The target is a MerR-like DNA binding protein from Chelatococcus asaccharovorans, possibly a single domain of it.

Target sequence: MTYSLREISRTLGLSIGRVEQWRSRDYIKPNPSGWTADDAVRLLVLHDLHEIGFNGSEISFAIDNLRGCNEFDGQYLVISGSPFMQEGPATFKLATHARVVDRDEVGALAADCGLVTIVNLGDVAARARKALTQ

The starting binder is a 69-residue minibinder with two helices: ARTFEKRLASFLRGLEAQIKNFRRQMEEARARGASEEFIRRMVEAFVEVLRRYRRELERLVEAKRRAEQ

Here is the predicted structure of the unmutated complex.
Amino acid sequence: MTYSLREISRTLGLSIGRVEQWRSRDYIKPNPSGWTADDAVRLLVLHDLHEIGFNGSEISFAIDNLRGCNEFDGQYLVISGSPFMQEGPATFKLATHARVVDRDEVGALAADCGLVTIVNLGDVAARARKALTQ
Amino acid sequence: ARTFEKRLASFLRGLEAQIKNFRRQMEEARARGASEEFIRRMVEAFVEVLRRYRRELERLVEAKRRAEQ
């Protein structure tokens, strides 16, 4: 089952213009035949990260971990922040860590990284399924 | 409980994303005129990030070994 960009945006309660912007920025790349249920999960993750203040670079890096992912129950997206390194105009966030892991790995990643954001992908997938079946 | 193969594929996908992210940041730093000393510090920081990935992989392999016993 595939959807048009307009259909999936309306179904998920997302701005069509915003979803078009995310596609144009290559944060998400559906296949030519249309948007799938897995794309709906990725769109809701994008939305959630955007709403809590992640910038486009952080989002793009995080979503790269969701490309090709089709099993979300029991999985968590774990994103770390990083210290800035700066010299004149040059900056980077090198310690950023973004992984899709089972529940038993979340604690170890938090210990390795210190401060993390955790997205329960099973919960996001449940939201997407509910929206798509109504 | 996902299979080792699925966990490994997910790990490799994450590692690919991190290498892509580091390359982008490196290109940006050079385009903005970063010194070779700054670039060296970026590489050193990236090595520490890779050690975190190595630790994750080691845990994955150990979990597989235990499941086979």

On the target, the site runs from a helix bearing Phe61 and Asp64, across strands and a loop spanning Met85 to Asp102, to an acidic helix bearing Asp104, Glu105 and Asp112. All structures and changes in binding described here are computed, and none is measured. Each mutant is compared with its parent, the best design up to that point.

## Positions 34 and 53

What happens with p.Ala34Ile in the binder's connecting loop and p.Tyr53Gln in its second helix?

Result: a large predicted loss. Ile34 reaches target Glu87 and Phe92, but Gln53 only grazes target His97 and Arg99, against which the tyrosine lies. Losing that aromatic surface may outweigh the added loop contact.

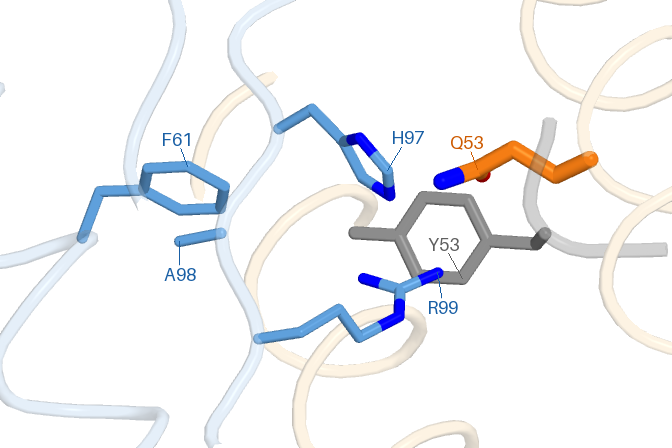
Binder p.Tyr53Gln near target His97 and Arg99, with the old side chain gray, the new one orange and target residues blue. These views use one predicted model apiece and draw its polar contacts as dashes; the discussion ignores those that don't recur across predictions.

## Positions 20 and 21

How does the first helix take p.Lys20Tyr with p.Asn21Met?

Result: the mutant ranks about level with the parent, which stays. Tyr20 gives up lysine's salt bridge to target Asp64, while Met21 extends from target Phe61 to Ala95 and Thr96. The effects may cancel, or both may be small.

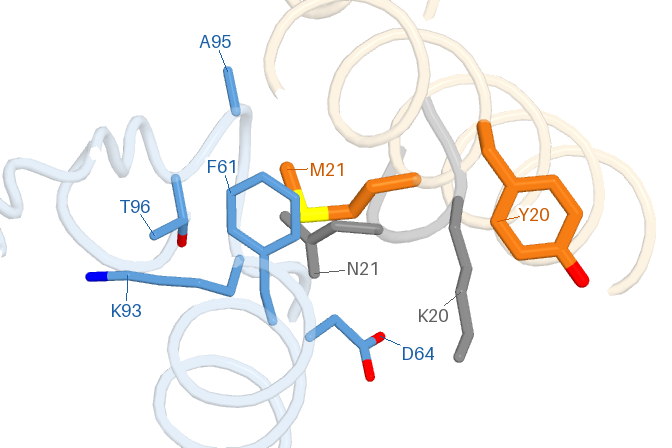
Binder p.Asn21Met and p.Lys20Tyr with target Phe61, Asp64, Ala95 and Thr96.

## Positions 52 and 53

What follows from p.Arg52Tyr and p.Tyr53His, neighbors in the second helix?

Result: the pair is predicted to impair binding. Tyr52 keeps target His97, trading Cys113 for Thr96 and Asp112. His53 also keeps His97, but hydrogen-bonds to target Arg99 instead of resting against it. The smaller ring may cover this strand less well.

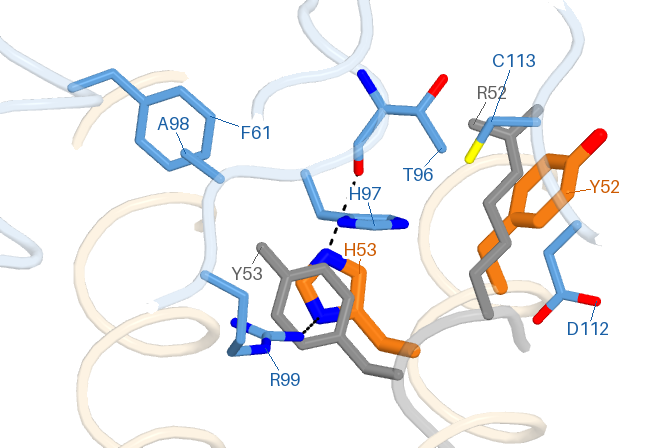
Binder p.Arg52Tyr and p.Tyr53His with target Thr96, His97, Arg99 and Asp112.

## Positions 13 and 21

What do p.Arg13Gln and p.Asn21Gln do in the first helix?

Result: a predicted gain, making this mutant the parent. Arg13 only brushes the target stretch around Arg67, and Gln13 has no stable partner. Gln21 keeps asparagine's contact with target Phe61. Binder Gln25 and Val49 gain contacts with target Ala95 and His97 respectively, suggesting closer seating, though the substituted residues' own contacts explain little.

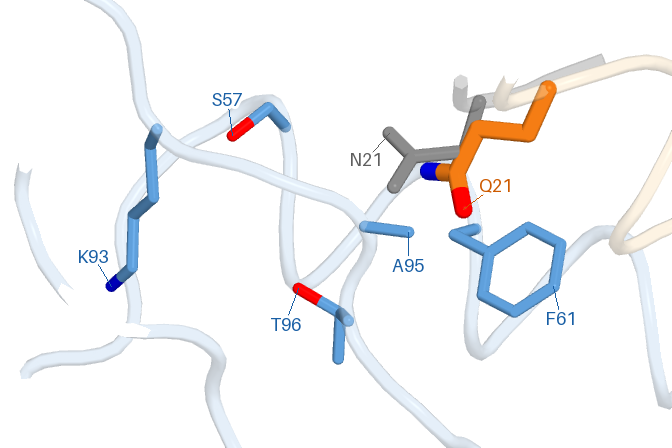
Binder p.Asn21Gln near target Phe61, Ala95 and Thr96.

## Positions 38 and 59

What about p.Phe38Ser and p.Arg59Phe, at opposite ends of the second helix's contact face?

Result: the mutant ranks far lower, and the model cannot place it with confidence. In the parent, Phe38 covers target Met85, Gln86, Glu87 and Phe92, while Arg59 pairs with target Glu105 and Asp112. Serine offers little nonpolar surface and phenylalanine no charge, so either substitution could remove an anchor.

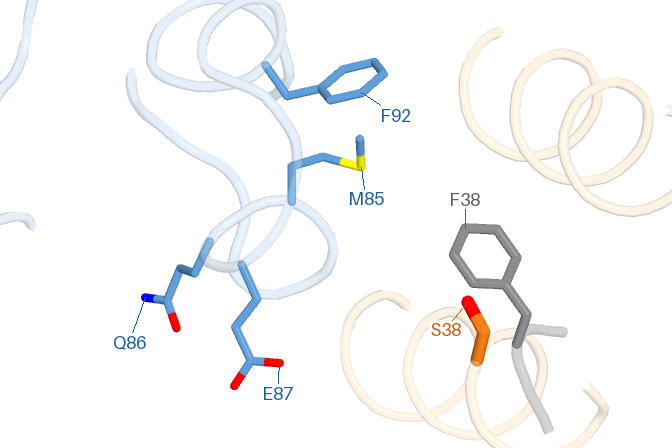
Binder p.Phe38Ser with target Met85, Gln86, Glu87 and Phe92.

## Positions 11 and 55

How does p.Phe11Met in the first helix combine with p.Arg55Glu in the second?

Result: binding is much less likely, by the model. Position 11 only skims target Arg99 before and after. Glu55 loses arginine's salt bridge to target Asp112, and the binder shifts position. Repulsion from the acidic helix is a plausible cause.

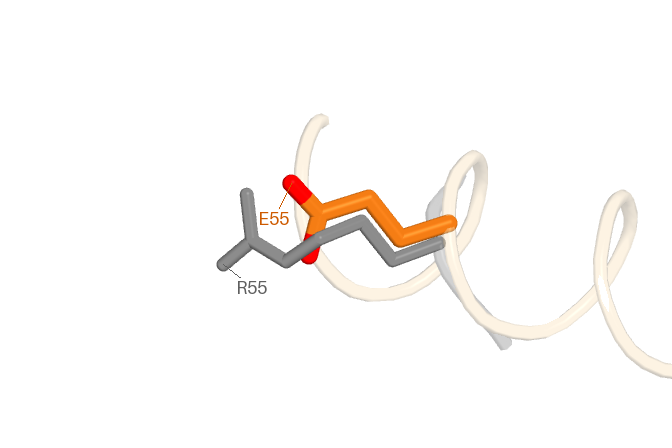
Binder p.Arg55Glu, with the old binder laid onto the new pose and no target residue close enough to draw.

## Positions 2 and 56

What comes of p.Arg2Leu near the binder's N-terminus and p.Glu56Gln in its second helix?

Result: a steep predicted loss. Arg2 hydrogen-bonds to target Gln75 and the Val100 backbone and pairs with Asp102, whereas leucine merely grazes Gln75. Gln56 exchanges a salt bridge to target Arg99 for a hydrogen bond to His97. Both substitutions remove a charge that complements the target, and either may matter.

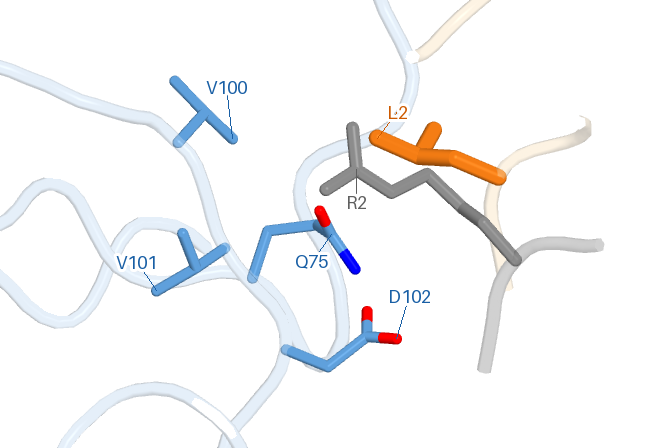
Binder p.Arg2Leu with target Gln75, Val100, Val101 and Asp102.

## Positions 7 and 25

How does the first helix respond to p.Arg7Leu and p.Gln25Arg?

Result: the mutant ranks well below the parent. Leu7 cannot keep arginine's salt bridges to target Asp102 and Asp104. Gln25 fits against target Leu94 and Ala95 and hydrogen-bonds to the nearby backbone, while Arg25 makes only glancing contacts. A long, charged side chain may suit that nonpolar loop poorly.

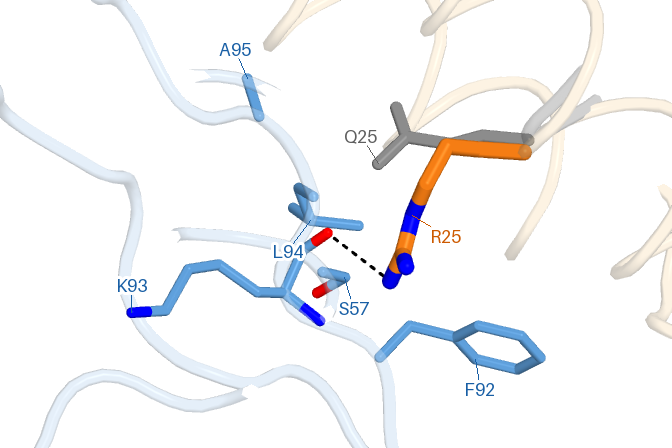
Binder p.Gln25Arg with target Phe92, Lys93, Leu94 and Ala95.

## Positions 18 and 56

What if a side chain in each helix is shortened, through p.Gln18Ser and p.Glu56Asp?

Result: the pair is predicted to improve binding and is carried forward. Ser18 loses contact with target Phe61 but keeps the hydrogen bond to the Thr96 backbone. Asp56 retains the salt bridge to target Arg99 and adds a hydrogen bond to His97, though it sits near the like-charged Asp112. Gln56 reaches His97 too, so keeping the charge may be the useful difference.

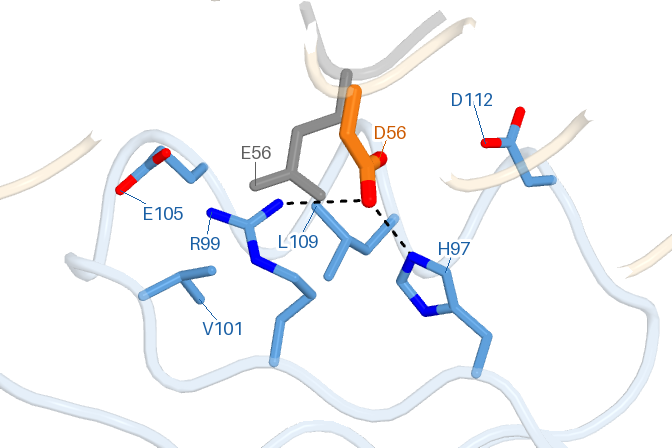
Binder p.Glu56Asp with target His97, Arg99, Glu105 and Asp112.

## Positions 14 and 24

What is the effect of p.Gly14Tyr and p.Arg24His in the first helix?

Result: a large predicted loss. Tyr14 contacts target Phe61, Asn65, Ala98 and Arg99, where glycine hardly touches anything. His24 drops arginine's hydrogen bond to target Ser60, and binder Arg2 loses target Gln75. The new ring may wedge the helix out of position despite its added contacts.

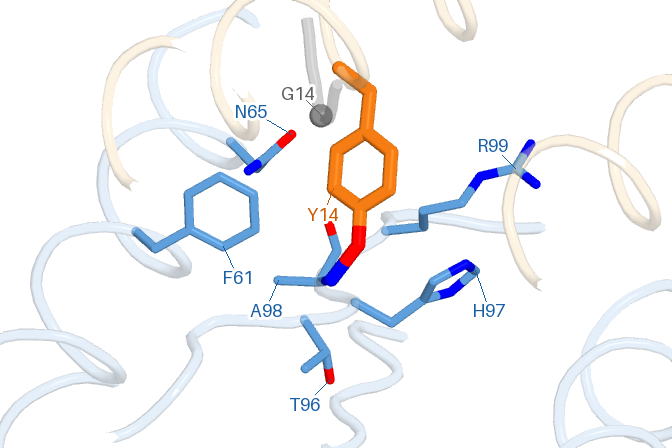
Binder p.Gly14Tyr with target Phe61, Asn65, Ala98 and Arg99.

## Positions 11 and 20

How do p.Phe11Ile and p.Lys20Arg fare in the same helix?

Result: the mutant ranks lower. Ile11 still meets target Arg99. Arg20 keeps the salt bridge to target Asp64, which Lys20 makes in this parent, but lies near the positive Arg67. Binder Arg2 also loses target Gln75 and Val100. Repulsion or altered helix packing could contribute, but the local contacts settle little.

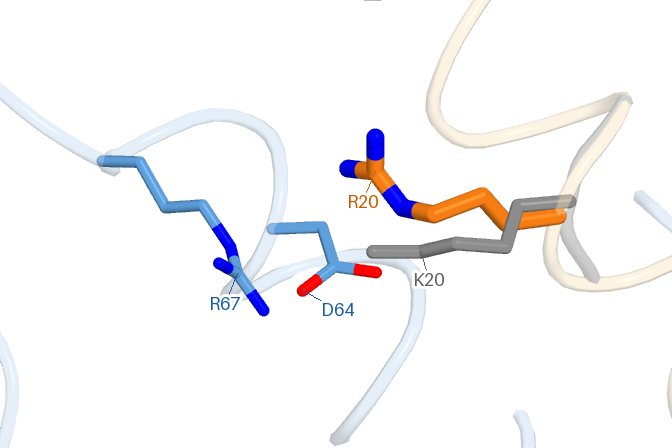
Binder p.Lys20Arg with target Asp64 and Arg67.

## Positions 28 and 52

What does a new ring in each helix do, with p.Glu28Tyr and p.Arg52His?

Result: there is no clear predicted change, and the parent stays. Tyr28 rests on target Phe92, which glutamate only brushes. His52 keeps target His97 and Cys113 and moves its hydrogen bond from Ser80 to Asp112. Position 52 apparently can do without arginine.

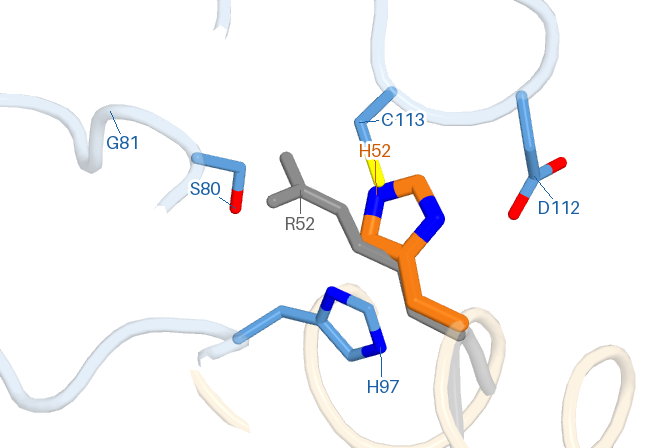
Binder p.Arg52His with target Ser80, His97, Asp112 and Cys113.

## Positions 38 and 52

How does the second helix take p.Phe38Met and p.Arg52Leu?

Result: this mutant is more likely to bind, by the model, and becomes the parent. Met38 keeps target Met85, Glu87 and Phe92, preserving nonpolar bulk that serine lacks. Leu52 gives up target Ser80 and Cys113 and lies against His97 and Asp112. Binder Ser18 now reaches target Phe61. The fit may be snugger, but neither substitution can be credited alone.

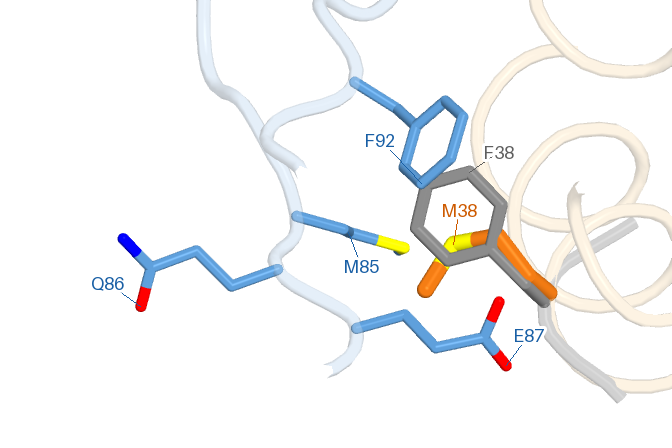
Binder p.Phe38Met with target Met85, Gln86, Glu87 and Phe92.

## Positions 25 and 53

What happens when p.Gln25Glu in the first helix accompanies p.Tyr53Gln in the second?

Result: predicted binding falls sharply. Glu25 loses the hydrogen bonds to the target's Leu94 and Ala95 backbone, perhaps because a carboxylate lacks the amide's donor group. Gln53 keeps target His97 but loses Arg99 and the Ala98 backbone. Both mutants containing Gln53 rank far lower, which points toward a need for tyrosine without isolating it.

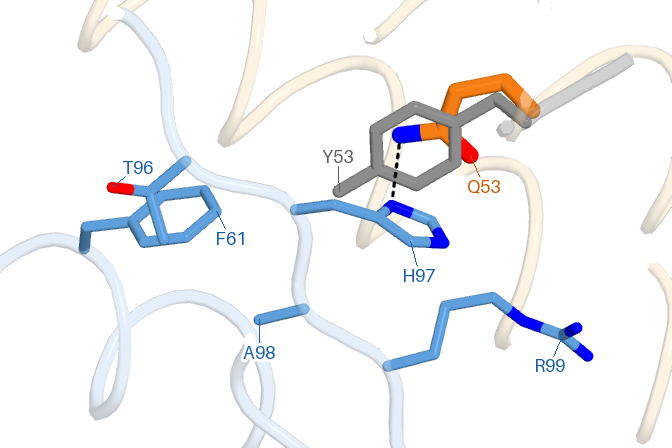
Binder p.Tyr53Gln with target His97, Ala98 and Arg99.

## Positions 7 and 25

What do p.Arg7Lys and p.Gln25Ile bring to the first helix?

Result: the ranking is essentially unchanged, so the parent is kept. Lys7 pairs with target Asp102 but loses Asp104 and Glu105. Ile25 replaces backbone hydrogen bonds with packing against target Lys93, Leu94 and Ala95. Set beside the earlier mutants, this suggests that position 7 needs a positive charge and position 25 an uncharged side chain that fits the loop.

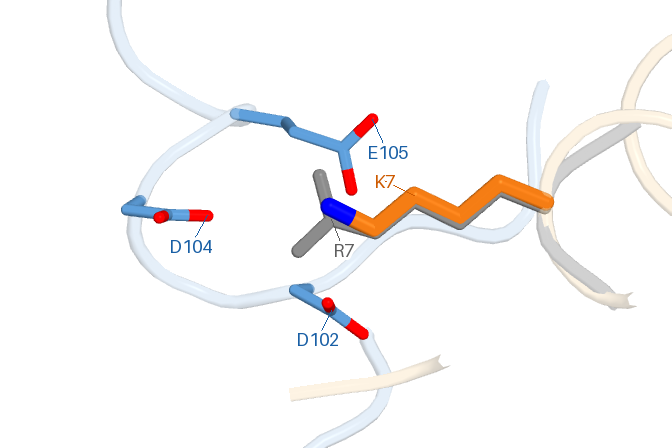
Binder p.Arg7Lys with target Asp102, Asp104 and Glu105.

## Positions 6 and 10

What follows from p.Lys6Ile and p.Ser10Lys, a turn apart in the first helix?

Result: a predicted loss. Ile6 gives up the salt bridge to target Glu71. Lys10 loses serine's hydrogen bond to the target's Val100 backbone and bonds to Gln75, which binder Arg2 no longer contacts. The longer side chain may be displacing Arg2.

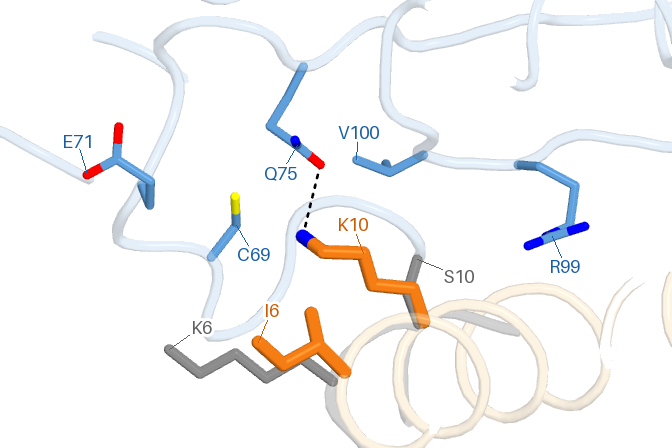
Binder p.Ser10Lys and p.Lys6Ile with target Glu71, Gln75 and Val100.

## The final design and what the target favors

The best design carries p.Arg13Gln, p.Gln18Ser, p.Asn21Gln, p.Phe38Met, p.Arg52Leu and p.Glu56Asp. It ranks far above the starting binder, with a confidently predicted interface.

Final sequence: ARTFEKRLASFLQGLEASIKQFRRQMEEARARGASEEMIRRMVEAFVEVLRLYRRDLERLVEAKRRAEQ

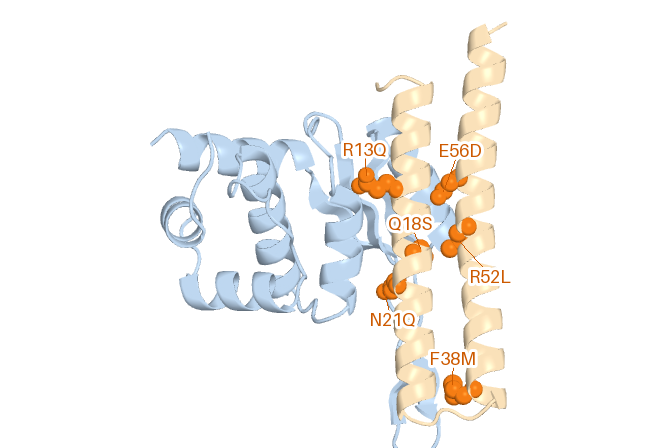
The final complex, with the target pale blue, the binder pale orange and side chains that differ from the start as orange spheres.

Because the substitutions come in pairs, preferences at single positions remain inferences. The predictions favor positive binder residues facing the target's acids: Arg2 and arginine or lysine at 7 by Asp102, Lys6 by Glu71, and Arg55 and Arg59 by Asp112. Target His97 and Arg99 are best served by binder Tyr53 and a short acid at 56, with leucine suitable at 52.

The predictions also favor nonpolar bulk, such as methionine, at binder position 38 against target Met85 and Phe92, and glutamine or isoleucine at 25 against target Leu94. Binder Ser18 and Gln21 suit target Phe61 and the Thr96 backbone. Keep binder positions 10 and 14 small and retain Phe11. Avoid a charge at 25, an acid at 55, a much smaller side chain at 38 or loss of the tyrosine at 53, and do not assume that added contacts mean better predicted binding.